# Substitutions in a nanobody modelled against ribosomal RNA small subunit methyltransferase G

The target was ribosomal RNA small subunit methyltransferase G from Chloroflexota.

Target sequence: MIQPQRLANHTQALFDVTLDDSQLDHMAFYAREMLDWHTNRANLTGITEPEAVEIRHFLDSLSVLLLDIPSGARVADVGAGAGFPGLVLKIARPDLHVTLIESVGKKTAFLKHVVAALELADVDVLQTRAETLGQDYDYRESFDLVVARAVAKLPVLVEYMLPLSRVDGICCAMKGSSALAEVNDANPAIETLGGHFARMHSVSLPNVDEPHMLVIIEKVRMTPSAFPRRAGIPTKRPIHEEA

Starting nanobody, numbered sequentially: QVQLVESGGGLVQAGGSLRLSCAVSGRIPSSLAVGWFRQAPGKEREFVAGISWSGGSSYVADSAKGRFTISRDNAKNSVYLQMDSLKPEDTALYYCAAVDSYLTPRRAFKGGDLYWGQGTQVTVSS

All structures and binding outcomes reported here were predicted by computation, and none was measured.

## CDR3 against the target's strands and helix

The first variant carried Y102→F in CDR3. Binder Y102 lay against target I170, A198, R199 and I216, donated or accepted a hydrogen bond with E218, and paired with D68 backbone to backbone. Modelled with the target, the variant seemed to bind no differently, so the starting design remained the parent sequence, the basis for further substitutions. F102 kept the backbone pairing and the ring contacts, and touched E218 without a hydrogen bond. This suggested that the hydroxyl contributed little.

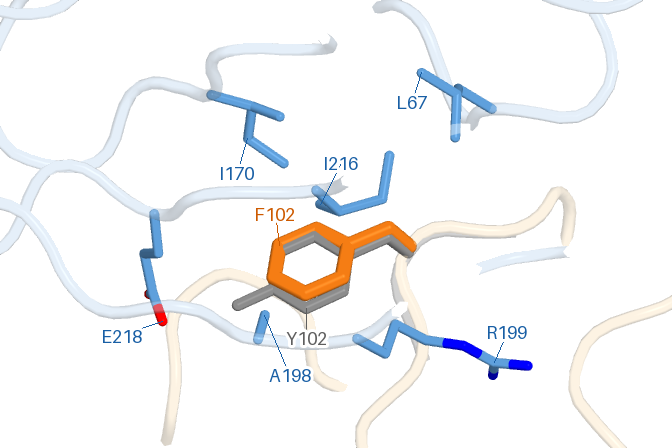
Y102→F, with the old side chain in gray, the new one in orange and target L67, I170, A198, R199, I216 and E218 in blue. In every panel, a dashed line is a polar contact in that particular model; the discussion ignores those that don't recur across predictions.

L103→P and T104→D were made together. Binder L103 rested against target L66 and H201, and T104 shared a backbone hydrogen bond with L66. Predicted binding worsened sharply, and the pair was discarded. The variant could not be placed reliably on the target. Proline may have distorted the loop, or aspartate may have been unfavorable near target D68, but the two effects were not separated.

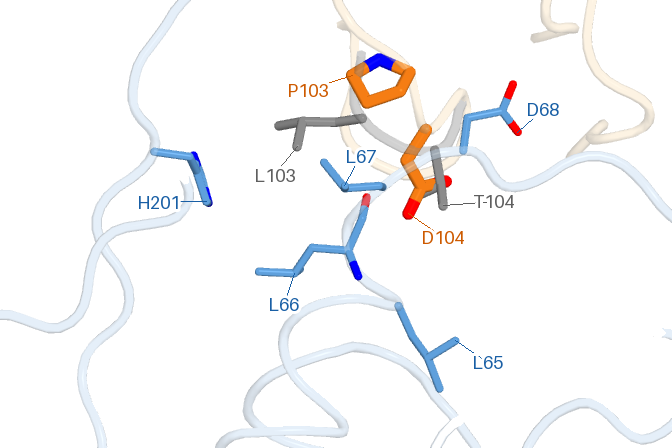
L103→P and T104→D, superimposed on the parent's pose, with target L65, L66, L67, D68 and H201.

## Contacts with the target's aspartates

The next variant combined S57→A in CDR2 with R106→G in CDR3. Binder S57 was hydrogen bonded to target D68, while R106 lay against target D16 and formed a salt bridge with it. These changes impaired predicted binding and were not kept. The model gave no dependable binding arrangement. Neither new residue had a side chain able to bond to an aspartate, so either substitution could have been responsible.

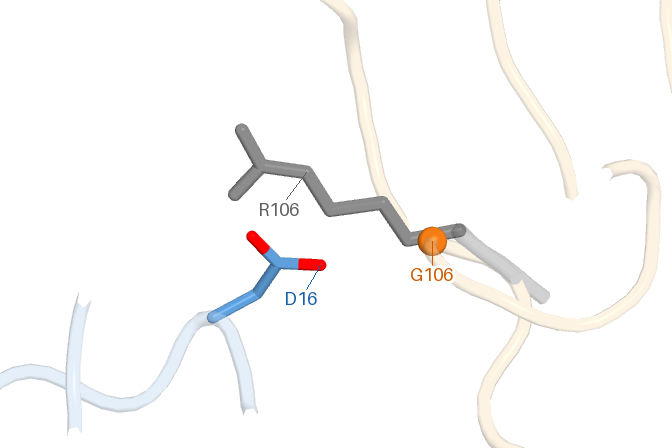
R106→G, shown with target D16.

S30→M altered a CDR1 residue that touched target D168. Predicted binding moved in neither direction, and serine was retained. M30 also touched D168, where a longer nonpolar chain presumably had little to gain from a charged partner.

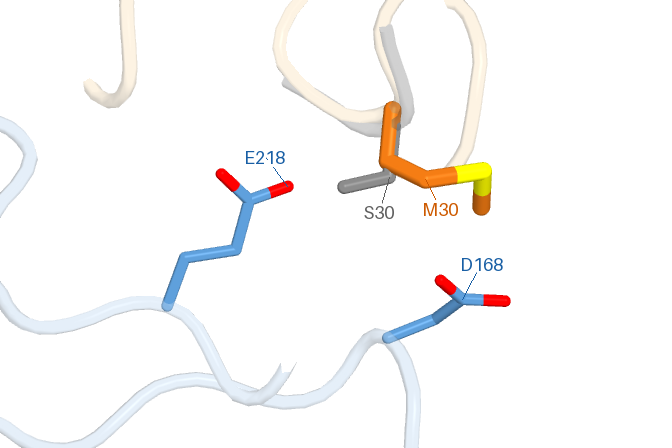
S30→M, shown with target D168 and E218.

R107→Q replaced a binder arginine that formed a salt bridge with target D16, hydrogen bonded to the L14 backbone and leaned on L66. Set against the parent sequence, the variant was a stronger predicted binder and became the new parent. Q107 hydrogen bonded to D16 and stayed against L66, although the L14 bond was absent. Binder K110 gained a salt bridge to D16. A neutral amide may have suited this partly nonpolar site while letting the lysine supply the charge.

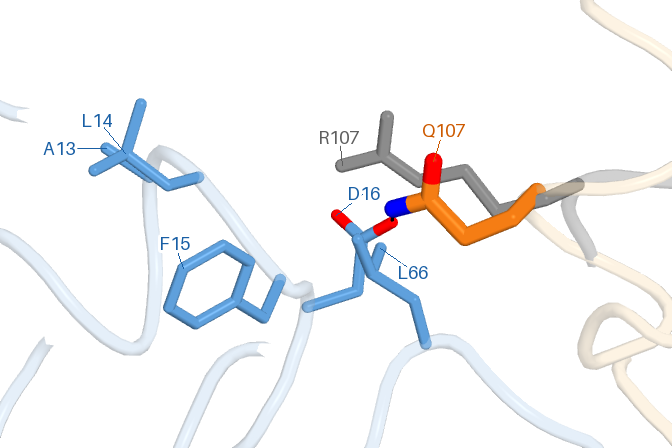
R107→Q, shown with target A13, L14, F15, D16 and L66.

## The first half of CDR3

V99→I changed a binder residue that had no persistent contact with the target. According to the prediction, it probably left binding just as tight, and it was not adopted. I99 likewise stayed clear of the target, so its extra methyl group apparently had nothing to engage.

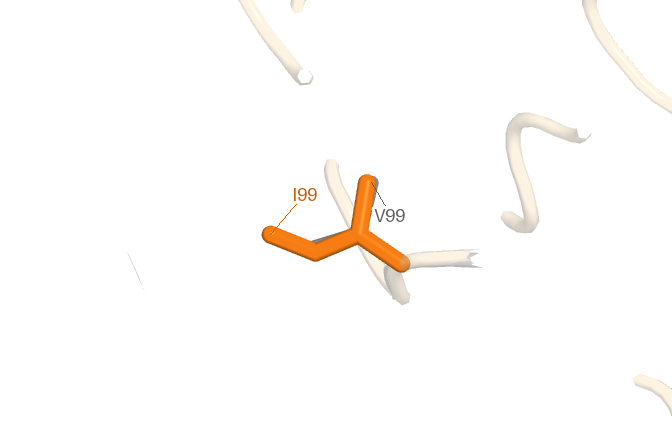
V99→I, with no target residue near enough to be drawn.

L103→W enlarged a binder side chain that, in the current parent, sat against target L66, L67 and H201. The modelled variant was a much weaker binder, and leucine was retained. W103 kept those neighbors and also reached R199, L214 and I216, while binder Y59 came to touch target D16. However, the binder lost the hydrogen bond from the D100 backbone to R199, the contact of Y102 with R199 and the hydrogen bond from Q107 to D16. The indole seemed to fit only by shifting the surrounding loop.

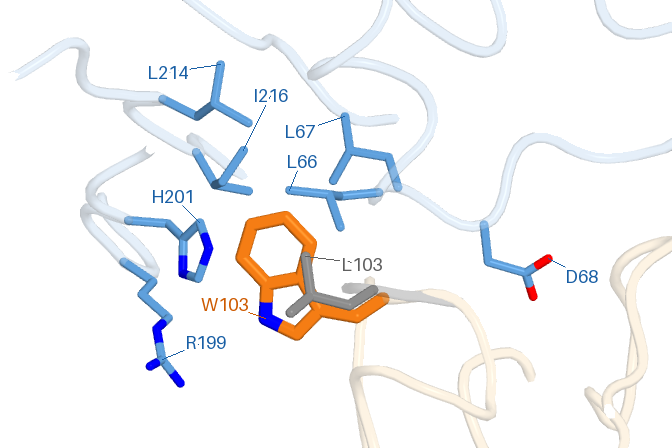
L103→W, shown with target L66, L67, R199, H201, L214 and I216.

S101→W was made at a binder position that only grazed target R199. Predicted binding deteriorated severely, and the substitution was dropped. No credible placement of the complex emerged. The broad, rigid ring may have been hard to accommodate between CDR3 and the target's strands.

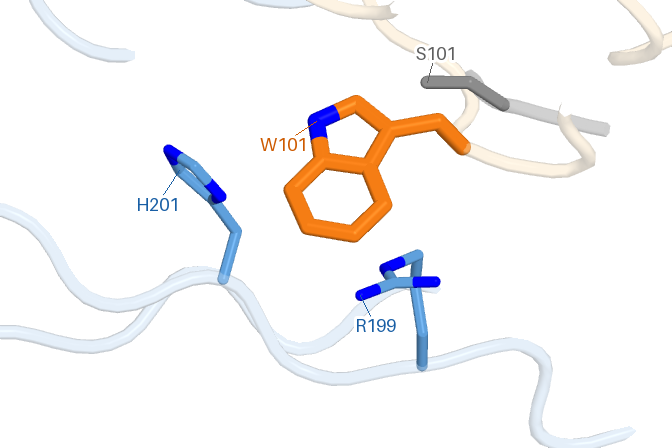
S101→W, shown with target R199 and H201.

## CDR1, CDR2 and the D16 site

S58→T in CDR2 was paired with R106→Q in CDR3. Binder S58 made no lasting target contact, whereas R106 lay against target D16 in a salt bridge. The pair enhanced predicted binding, and both substitutions entered the parent sequence. T58 remained off the target, and Q106 stayed against D16, now through a hydrogen bond. Binder D100 gained a salt bridge with target R199, and binder Q107 bonded to the target's L14 backbone. With K110 already offering a charge to D16, a neutral donor may have sufficed at 106, although neither substitution was tested alone.

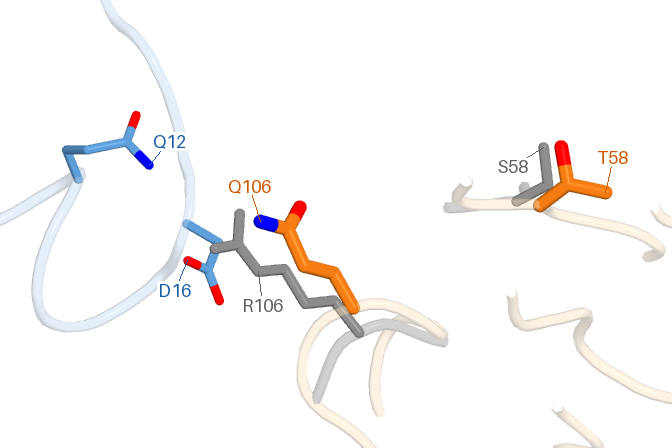
R106→Q and S58→T, shown with target Q12 and D16.

S31→G removed a CDR1 side chain that did not consistently touch the target. Predicted binding moved upward, and the variant became the parent sequence. G31 made no regular contact either, but the backbone of binder S101 gained a hydrogen bond to target H201. The effect was probably indirect, with glycine perhaps giving the adjacent CDR3 room to settle.

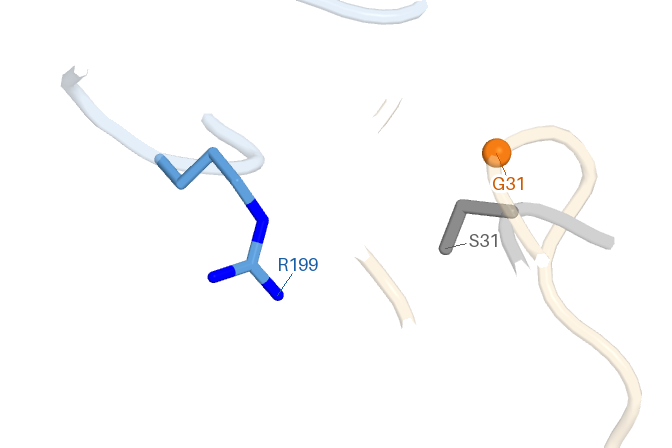
S31→G, shown with target R199.

## The center of CDR3

L103→N was combined with P105→R. Binder L103 lay against target L66 and H201, and P105 only brushed target D68. Compared with the parent sequence, the variant was a far weaker predicted binder and was set aside. Its position on the target was uncertain. Asparagine may have been too polar for the leucine's site, or losing proline may have loosened the loop.

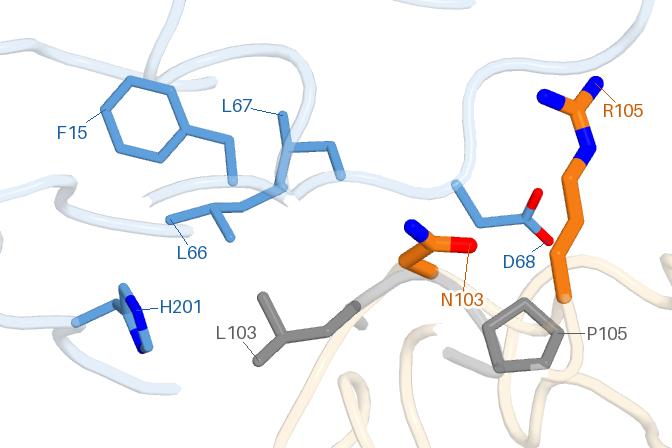
L103→N and P105→R, shown with target F15, L66, L67, D68 and H201.

S101→R replaced the binder serine whose backbone now bonded to target H201. The modelled binder probably held the target as tightly as before, and the parent sequence was unchanged. R101 preserved the backbone bond and also lay against H201. Binder S52 came to rest against target D68, while Q106 lost its hydrogen bond to D16. Since arginine was tolerated where tryptophan was not, flexibility and shape appeared to matter more than length.

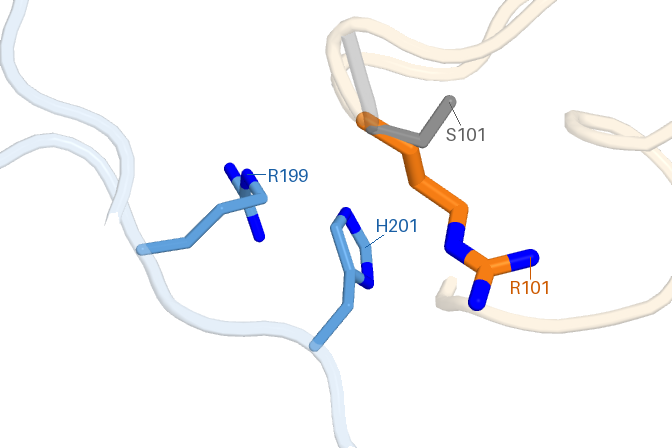
S101→R, shown with target R199 and H201.

Y102→R and T104→K were introduced together. Binder Y102 contacted target I170, A198, R199, I216 and E218, and the backbones of Y102 and T104 bonded to D68 and L66, respectively. In the modelled complex, the variant appeared to be a far weaker binder, and it was not pursued.

Both backbone pairings survived. R102 formed a salt bridge with E218, bonded to the D168 backbone and still touched I170 and I216, but left A198 and R199. K104 bonded to the target's L65 backbone, and binder L103 reached I216. Elsewhere, the hydrogen bonds from binder S30, D100 and S101 to target E218, R199 and H201, respectively, were lost, and D100 lay near the like-charged E218. The new polar contacts seemingly failed to offset this disruption, which could not be assigned to either substitution alone.

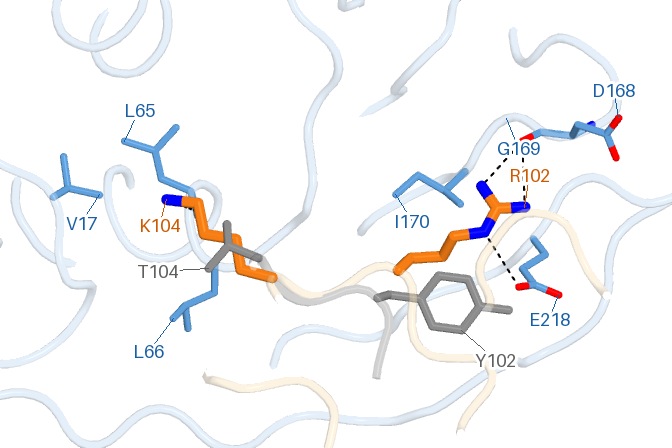
Y102→R and T104→K, shown with target L65, L66, D168, I170 and E218.

Y102→T substituted a small side chain for the binder ring lying across target I170, A198, R199 and I216 and bonded to E218. Predicted binding worsened, and tyrosine was retained. T102 kept only the backbone pairing with D68, and binder D100 again approached target E218. Together with the tolerance of phenylalanine, this suggested that the ring's coverage of the strands was the important feature.

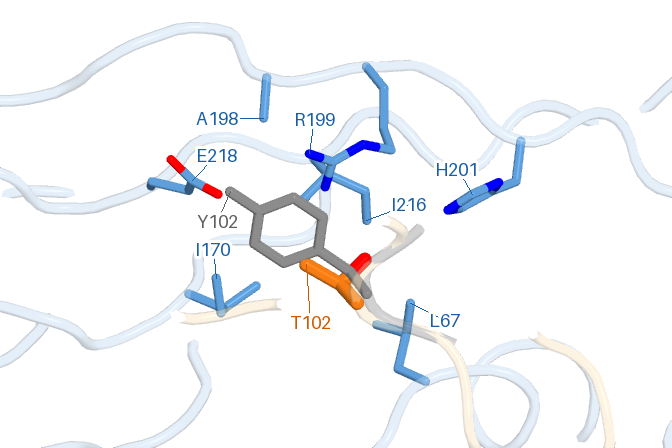
Y102→T, shown with target I170, A198, R199, I216 and E218.

## Requirements of the interface

The best design carried S31→G, S58→T, R106→Q and R107→Q. Its predicted binding was far stronger than that of the starting nanobody, and its interface was modelled with confidence.

Final sequence: QVQLVESGGGLVQAGGSLRLSCAVSGRIPSGLAVGWFRQAPGKEREFVAGISWSGGSTYVADSAKGRFTISRDNAKNSVYLQMDSLKPEDTALYYCAAVDSYLTPQQAFKGGDLYWGQGTQVTVSS

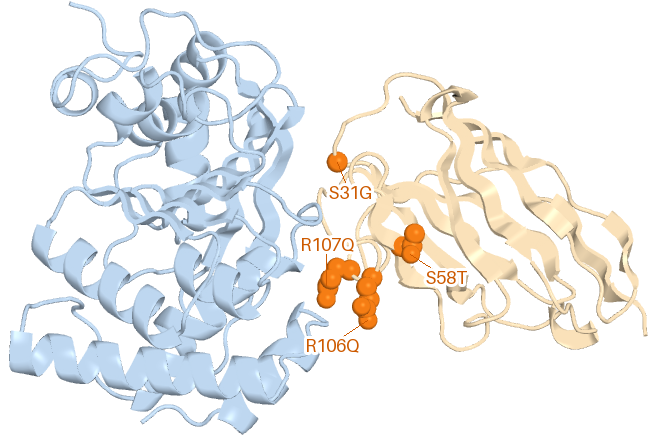
The final complex, with the target in pale blue, the binder in pale orange and the side chains that differ from the start as orange spheres.

CDR3 carried most of the modelled interface. The predictions favored an aromatic ring at binder position 102, either tyrosine or phenylalanine, over target I170, A198, R199 and I216, and leucine at 103 against L66 and H201. The backbones of binder residues 100, 101, 102 and 104 bonded to target R199, H201, D68 and L66, respectively, and D100 added a salt bridge to R199.

Around target D16, the predictions favored glutamine at binder position 107 and, in combination with T58, at 106, with K110 supplying the positive charge. Outside CDR3, binder S52 and S57 bonded to target D68 and S30 to E218, and glycine was preferred at 31.

The predictions argued against tryptophan at 101 or 103 and threonine at 102. They also disfavored the paired substitutions that put proline or charged and polar residues into 102–105, and the one that removed the hydrogen bonding side chains at both 57 and 106. Added contacts were not predicted to help when they came at the cost of the bonds seating CDR3 on the target.